# Nanobody substitutions against a Nudix hydrolase domain

An aspartate stands out on the surface studied here, a negative charge set among glycines and prolines in a loop of a Nudix hydrolase domain-containing protein from Phycisphaerales. The binder was a nanobody of 121 residues, numbered sequentially rather than by an antibody scheme. All structures and binding effects were computed, and only experiments could confirm them.

Target sequence, possibly one domain of the protein: MPKAAPKDIEFIARGLATNRSRLLVCRNRKHGYCYLPGGHIDPGERAAEALAREFLEETGLTIAVGPFLLASENIFAQRNKPKHEFTALFHVEHADGPWPDPVPSLEDKLAFEWIELAALPESGLLPPTTLAWLMAGGPDQPTNSHEATWISDRQND

Starting nanobody: EVQLVESGGGLVQAGGSLRLSCAASGRRLSFPYMGWFRQAPGKERTFVARIGYILGITYYADSVKGRFTISRDNAKNTVYLQMNSLKPEDTAIYYCAATNRRGGLTDFDYWGQGTQVTVSS

The predicted pose of the binder on its target:
């Protein structure tokens, strides 16, 4: 039987934060998967505003949202539920000085971790296309493009 | 107006070391890339090293790998080039460069005035 199509397209803002040679990830405590911090963009909200709001809600920290880095589209299944996500990725910095280590979590289900960039291949960072982009050098990779990277992926079944 | 100011050049014997600095000032100092180029007498300017702002990933010309190290201090808007095991063929004017674009390794928008490095045998 064919899988049901996603009912909605979800719009998400996420942040790329670094501290020395480490990358900030959000880890789901129950299931162990990790992803870049952020969350859903509310109707009427700009992506950068959503990202700042989500950081404040989840960590208590105020961020400066920097340049747009990547637009990604991912069509996949999560626990047998079809998903279609659009993500806007921005560089972020801590607004009030150096990043704390660790970054606090205000949500029991989430932890925030600094992972070494050298450990990215073993991190399991989701989605896999974002992980691949980061392993290739992410925003620092040499390209001939003046435009932000666009990635679109659909999981085969 | 963006200004890049190099310092740290000079005369050094072969096998010696120097550390170059480049301070950036002006508008929009979060350059995606900063780097170093050099121009030997009678030759074209060539790439030496580049470092990204966000991940800090470095790229080096083959001729300097293992001897030179690029680093940056984003809080000071400064990039450094540590040059070890210097050879006479490293003699050149060294230029700091920066860009607002994600171009290739040599596609830079802003350039410093250069600092002379002379390596004697």
């Amino acid at each position: 039987m064919p899988k049901a199509a996603p009912k909605d397209i979800e719009f998400i803002a996420r942040g790329l934060a670094t501290n020395r040679s480490r990358l900030l990830v959000c880890r789901n405590r129950k299931h162990g998967y990790c992803y870049l911090p952020g969350g859903h963009i509310d109707p009427g909200e700009r992506a950068a505003e959503a990202l700042a709001r989500e950081f404040l809600e989840e960590t208590g920290l105020t961020i400066a949202v920097g340049p747009f880095l990547l637009a990604s589209e991912n069509i996949f299944a999560q626990r047998n539920k079809p998903k279609h996500e659009f993500t806007a990725l921005f560089h972020v910095e801590h607004a009030d000085g150096p990043w704390p280590d660790p970054v606090p979590s205000l949500e029991d289900k989430l932890a925030f971790e600094w992972i070494e960039l050298a450990a990215l291949p073993e991190s399991g960072l989701l989605p896999p296309t974002t992980l691949a982009w980061l392993m290739a050098g992410g925003p620092d990779q040499p390209t001939n493009s003046h435009e932000a990277t666009w990635i679109s992926d659909r999981q085969n079944d | 107006e963006v200004q890049l100011v190099e310092s740290g050049g000079g005369l050094v014997q072969a096998g010696g070391s120097l550390r170059l600095s480049c301070a950036a000032s002006g508008r929009r100092l979060s350059f995606p890339y900063m780097g170093w180029f050099r121009q030997a007498p009678g030759k074209e300017r060539t790439f030496v090293a580049r470092i990204g702002y966000i991940l800090g990933i470095t790229y080096y010309a083959d001729s300097v790998k293992g001897r030179f190290t690029i680093s940056r201090d984003n809080a000071k808007n400064t990039v450094y080039l540590q040059m070890n095991s210097l050879k006479p063929e490293d003699t050149a004017i060294y230029y700091c460069a920066a860009t607002n674009r994600r171009g290739g390794l040599t596609d830079f928008d802003y350039w410093g005035q250069g600092t002379q490095v002379t390596v004697s045998s």

Each candidate was made from the incumbent, the best design up to that point, and compared with it. The first incumbent was the starting nanobody, which could not be placed on the target with confidence.

## R50→K/G52→V

This pair of CDR2 substitutions was predicted to impair binding. Lysine kept the positive charge of arginine with fewer hydrogen-bond donors, while valine added a branched side chain where there had been none. Neither design had a reliable pose, so contacts could not explain the decline, and the pair was dropped.

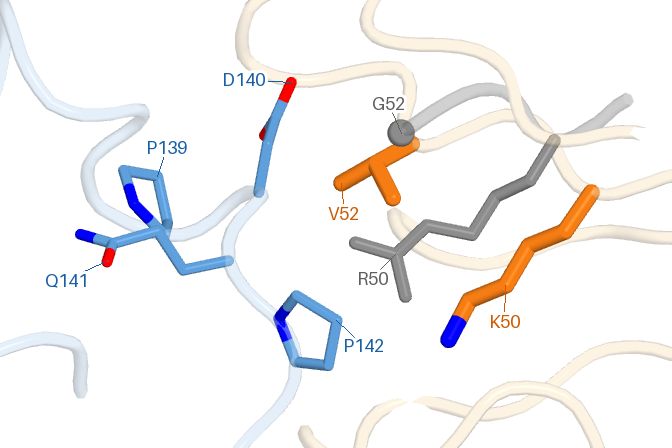
R50→K/G52→V near target P139, D140, Q141 and P142, with old side chains in gray, new ones in orange and target residues in blue. Here and below, any dashes link polar atoms that lie close in one sampled model; only those that persist from model to model count as bonds in the text.

## G52→H

Histidine at binder position 52 also scored below the starting design. Its placement was again uncertain. As both candidates had enlarged G52, a shortage of room there was one possible explanation, and glycine stayed.

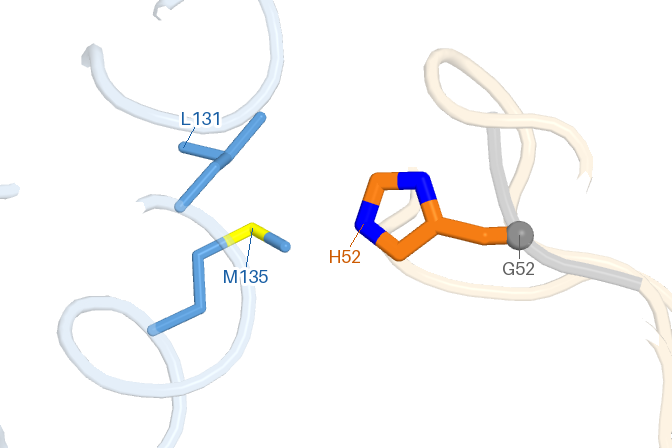
G52→H near target L131 and M135, with the old binder laid onto the new pose.

## I57→V

The I57→V candidate was expected to be a stronger binder and became the incumbent. With one methylene group removed from CDR2, a confident pose emerged. Binder V57 lay against target G137 and D140 and made a backbone hydrogen bond to D140. The shorter side chain may have let the two loops approach closely, although there was no reliable earlier pose for comparison.

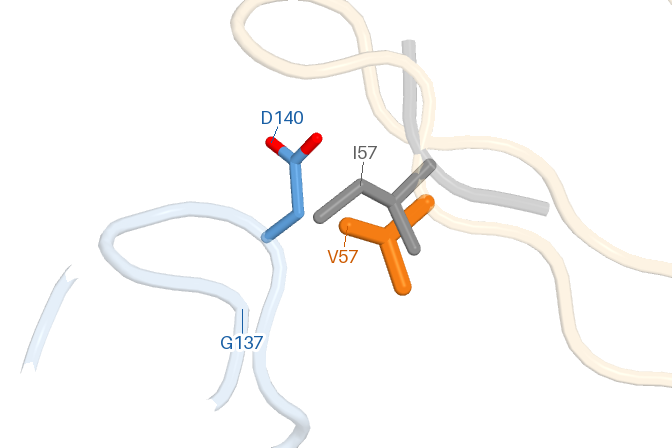
I57→V beside target G137 and D140.

## Y53→R

Arginine at position 53 left predicted binding about the same, and the incumbent was retained. Binder Y53 had rested against target H91 and hydrogen-bonded to E93, both on a strand. Arginine exchanged these contacts for a salt bridge with E93. Exposed charges give up favorable contact with water when they pair, which may be why the trade came out even.

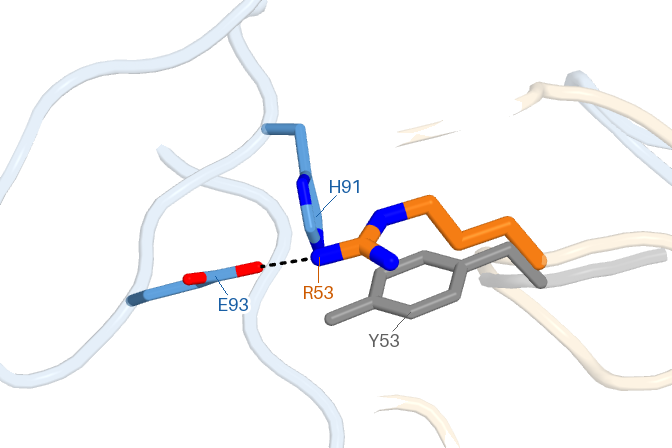
Y53→R beside target H91 and E93.

## M34→I

This CDR1 substitution was computed to be unfavorable and was discarded. Neither methionine nor isoleucine made steady contact with the target. This position usually faces a nanobody's core, so the stiffer, β-branched isoleucine may have disturbed the support beneath the binding loops.

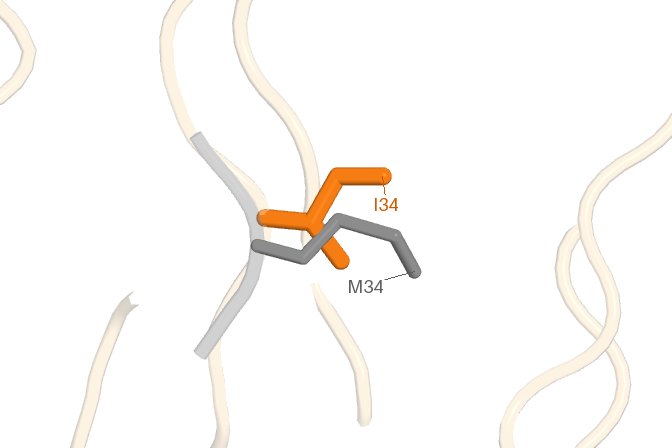
M34→I, with no target residue close enough to be drawn.

## L55→I/G56→S

The double substitution was far less likely to bind, by the model, and was rejected. In the incumbent, binder L55 had nestled against target G137, P139 and D140, and both L55 and G56 had made backbone hydrogen bonds to D140. The candidate had no dependable pose. Branching close to the backbone, or the loss of glycine's conformational freedom, could have distorted the turn around the aspartate, but the two effects were not separated.

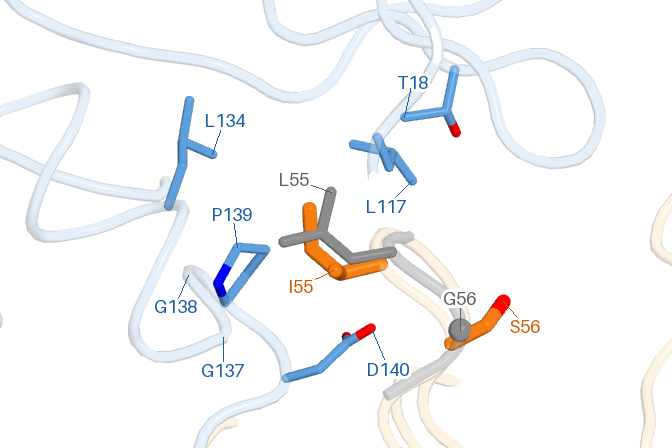
L55→I/G56→S among target residues including L117, G137, P139 and D140.

## I54→L/Y59→F

These two conservative substitutions scored far below the incumbent and were not kept. Binder I54 had touched target L16, L69, H91 and P139, with backbone hydrogen bonds to T18 and D140, while binder Y59 had leaned on target P142. Moving a branch point at one position and removing a hydroxyl at the other left the pose uncertain. Either change could have been responsible.

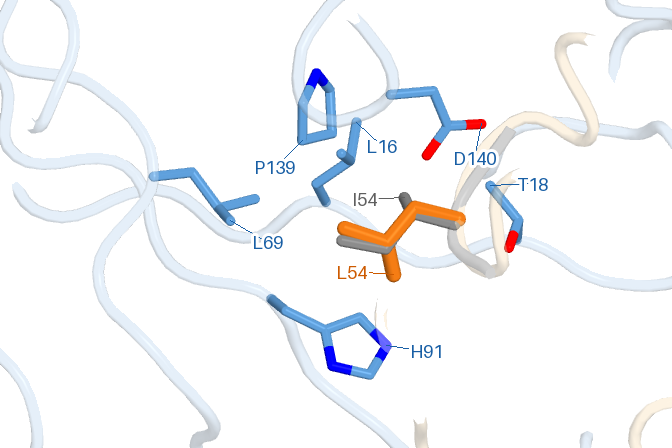
I54→L among target L16, T18, L69, H91, P139 and D140.

## R102→M

Methionine at this CDR3 position was expected to give a weaker binder, so arginine remained. R102 had contacted target P139, and M102 reached both P139 and L69. Elsewhere, binder Y33 gained contact with P139 but lost a hydrogen bond to the backbone of target Q141. The added nonpolar contact apparently did not repay the loss of that bond or of the positive charge.

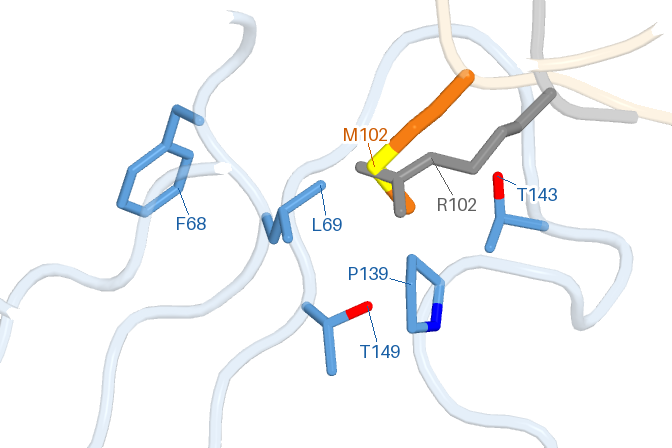
R102→M near target F68, L69, P139, T143 and T149.

## R101→P

Proline at position 101 was predicted to impair binding severely and was set aside. Binder R101 had lain against target H146, whereas the candidate could not be positioned reliably. Proline removes a backbone NH and restricts the chain, so the damage may have extended from one lost contact to the shape of CDR3.

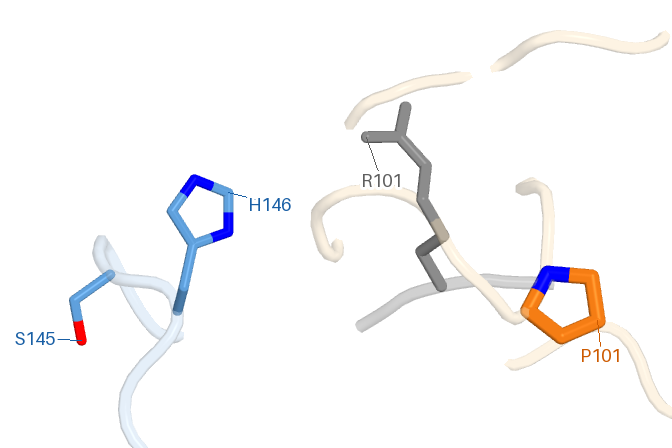
R101→P near target S145 and H146.

## G52→L

The G52→L candidate scored far below the incumbent, which stayed in place. Binder G52 had only grazed target D140, yet with leucine there the pose became unreliable. Together with the valine and histidine candidates, this suggested that glycine mattered for the space it left or the backbone shape it allowed.

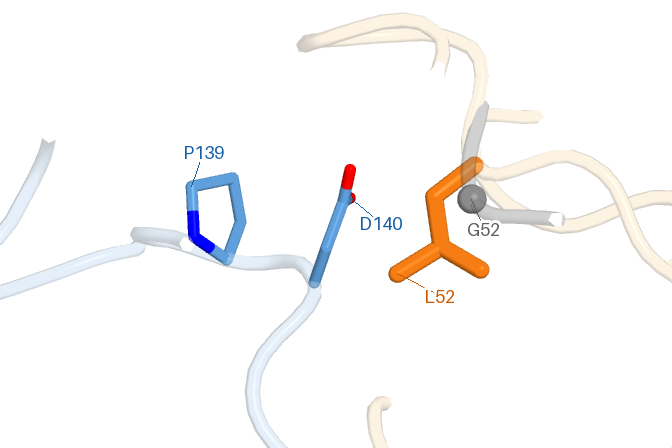
G52→L beside target P139 and D140.

## L55→F

This substitution was computed to be highly unfavorable and was dropped. The contacts of binder L55 with target G137, P139 and D140, including its backbone hydrogen bond, gave way to an uncertain pose. Phenylalanine is hydrophobic like leucine, but larger and flat. The position therefore seemed to select for shape, a reading also consistent with the earlier isoleucine candidate.

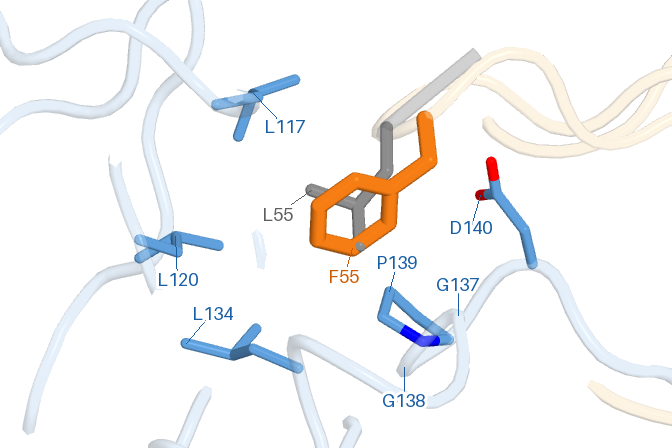
L55→F among target residues including L117, L120, L134, P139 and D140.

## R102→D

Aspartate at position 102 made the design much less likely to bind, by the model, and arginine was kept. The contact with target P139 disappeared along with any trustworthy pose. A short, negative side chain is a poor partner for proline and may have been repelled by the acidic target loop. The decline from arginine through methionine to aspartate fitted a preference for length and positive charge.

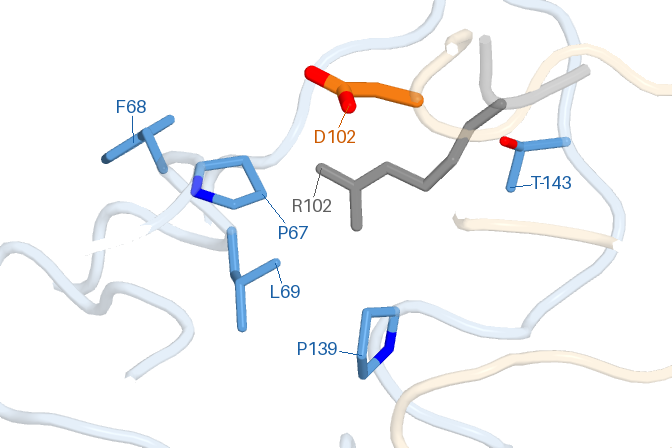
R102→D near target P67, F68, L69, P139 and T143.

## P32→Y/I54→Y

The two tyrosines were predicted to improve binding, and both passed into the new incumbent. Binder position 32, in CDR1, had no steady target contact before or after. Y54 kept isoleucine's backbone hydrogen bonds to target T18 and D140 and its contacts with L69, H91 and P139, but no longer touched L16.

Nearby, binder F31 came against target E93, and binder Y53 traded its contacts with H91 and E93 for a backbone hydrogen bond to D140. Binder Y33 lost its bond to the Q141 backbone. The aromatic ring at 54 may have suited the largely nonpolar patch, or removing proline may have relaxed CDR1, but neither substitution was tested alone.

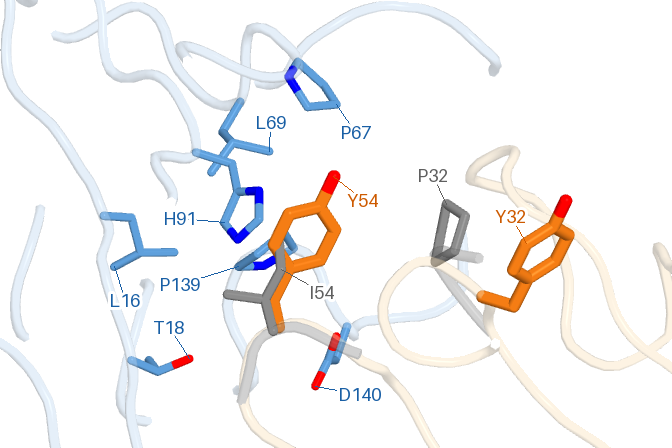
P32→Y/I54→Y with target residues including T18, L69, H91, P139 and D140.

## Y59→H

Histidine at position 59 was expected to give a much weaker binder and was rejected. Like tyrosine, it touched target P142. Binder Y33 gained contact with P139, and Y53 with H91 and P139, but Y54 lost its backbone bond to T18 and V57 left G137. The smaller, more polar ring may have let CDR2 shift. Since the phenylalanine candidate had also fared poorly, albeit with a second substitution, tyrosine's full length and hydroxyl may both have mattered.

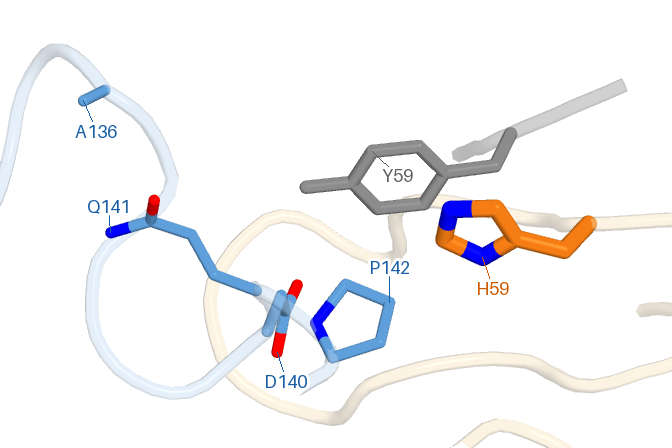
Y59→H near target A136, D140, Q141 and P142.

## Y33→H

This CDR1 substitution scored below the incumbent and was not carried forward. Histidine preserved tyrosine's hydrogen bond to the backbone of target P139. Binder S30 gained a hydrogen bond to E93, while F31 reached target G66 and Y53 reached H91. However, binder R50 lost its bond to the D140 backbone, and Y54 lost its backbone bond to T18 and its contact with L69. Gains at the rim apparently could not offset losses at the center.

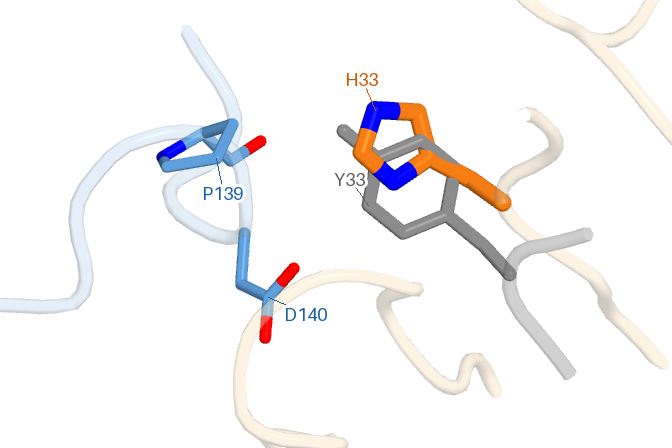
Y33→H beside target P139 and D140.

## Y53→R

With Y32 and Y54 now present, Y53→R was computed to be highly favorable, and the candidate became the incumbent. Arginine kept tyrosine's backbone hydrogen bond to target D140 and made no salt bridge with E93. Binder F31 lost contact with E93, and L55 with G137, so the contacts did not explain the gain.

Longer-range attraction to the acidic surface was one possibility. Earlier, the same substitution had cost tyrosine its H91 and E93 contacts, but this time those were already gone, which may account for the different outcome.

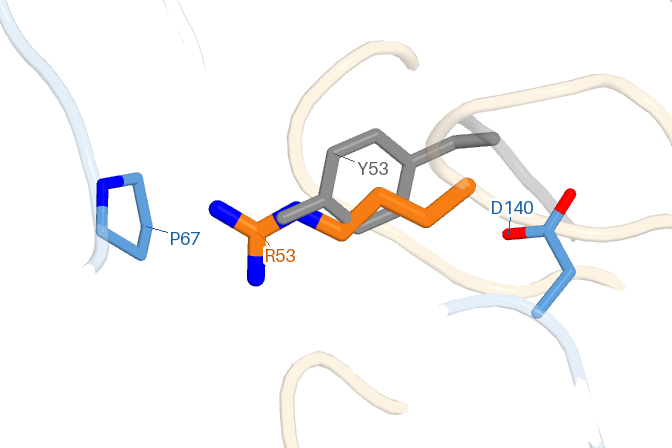
Y53→R near target P67 and D140.

## R28→D

Reversing this CDR1 charge left predicted binding essentially unchanged, and the incumbent stood. Binder R28 had formed a salt bridge with target E93, whereas aspartate made no steady contact. That ion pair seemed to contribute little, echoing the even trade when R53 had paired with E93.

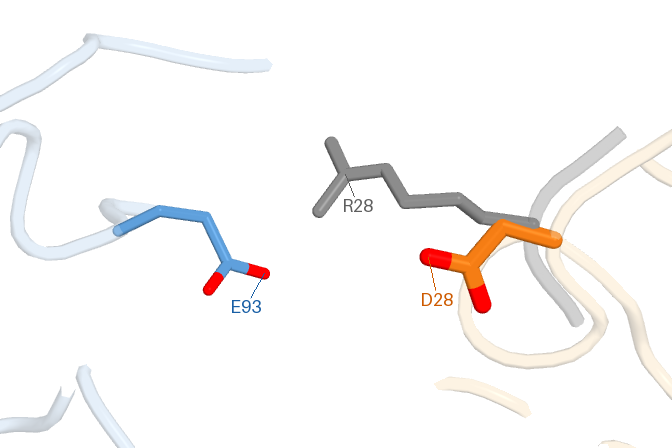
R28→D near target E93.

## The resulting design

The best design carried P32→Y, Y53→R, I54→Y and I57→V. It was expected to be a far stronger binder than the starting nanobody, and its interface was modelled with confidence.

Final sequence: EVQLVESGGGLVQAGGSLRLSCAASGRRLSFYYMGWFRQAPGKERTFVARIGRYLGVTYYADSVKGRFTISRDNAKNTVYLQMNSLKPEDTAIYYCAATNRRGGLTDFDYWGQGTQVTVSS

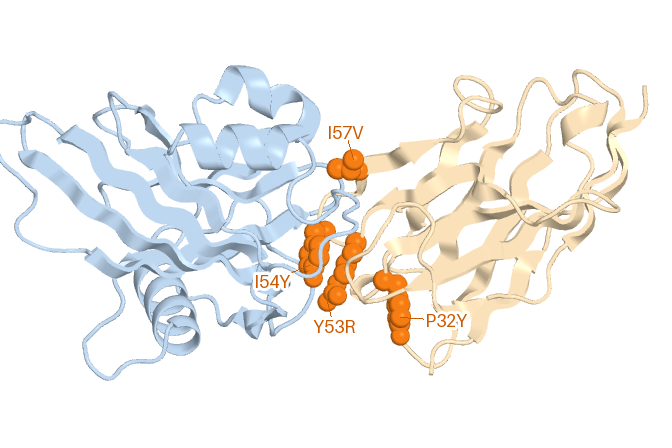
The whole final complex, with the target in pale blue, the binder in pale orange and side chains that differ from the start as orange spheres.

## What the predictions favor

The predictions favored a CDR2 turn wrapped around target D140, held by backbone hydrogen bonds from binder residues 53 through 57. Glycine was preferred at 52 and retained at 56. Position 57 suited a small valine against target G137 and D140, and position 55 a leucine against L117 and P139. Tyrosine at 54, adopted together with Y32, covered L69, H91 and P139 and made a backbone bond to T18. In that setting, arginine was strongly favored at 53.

Around this turn, binder Y33 and R50 hydrogen-bonded to the backbone of target P139 and D140, respectively. Binder Y59 and L105 lay against P142, and CDR3 met T143 through the long, positive R102 and the backbones of G103 and G104. The salt bridge to E93 appeared dispensable.

The predictions argued against bulk at binder position 52, phenylalanine at 55, histidine for tyrosine at 33 or 59, isoleucine at 34, proline at 101 and a neutral or especially an acidic replacement at 102. Above all, they favored preserving the backbone fit around target D140 over collecting extra contacts at the edge of the site.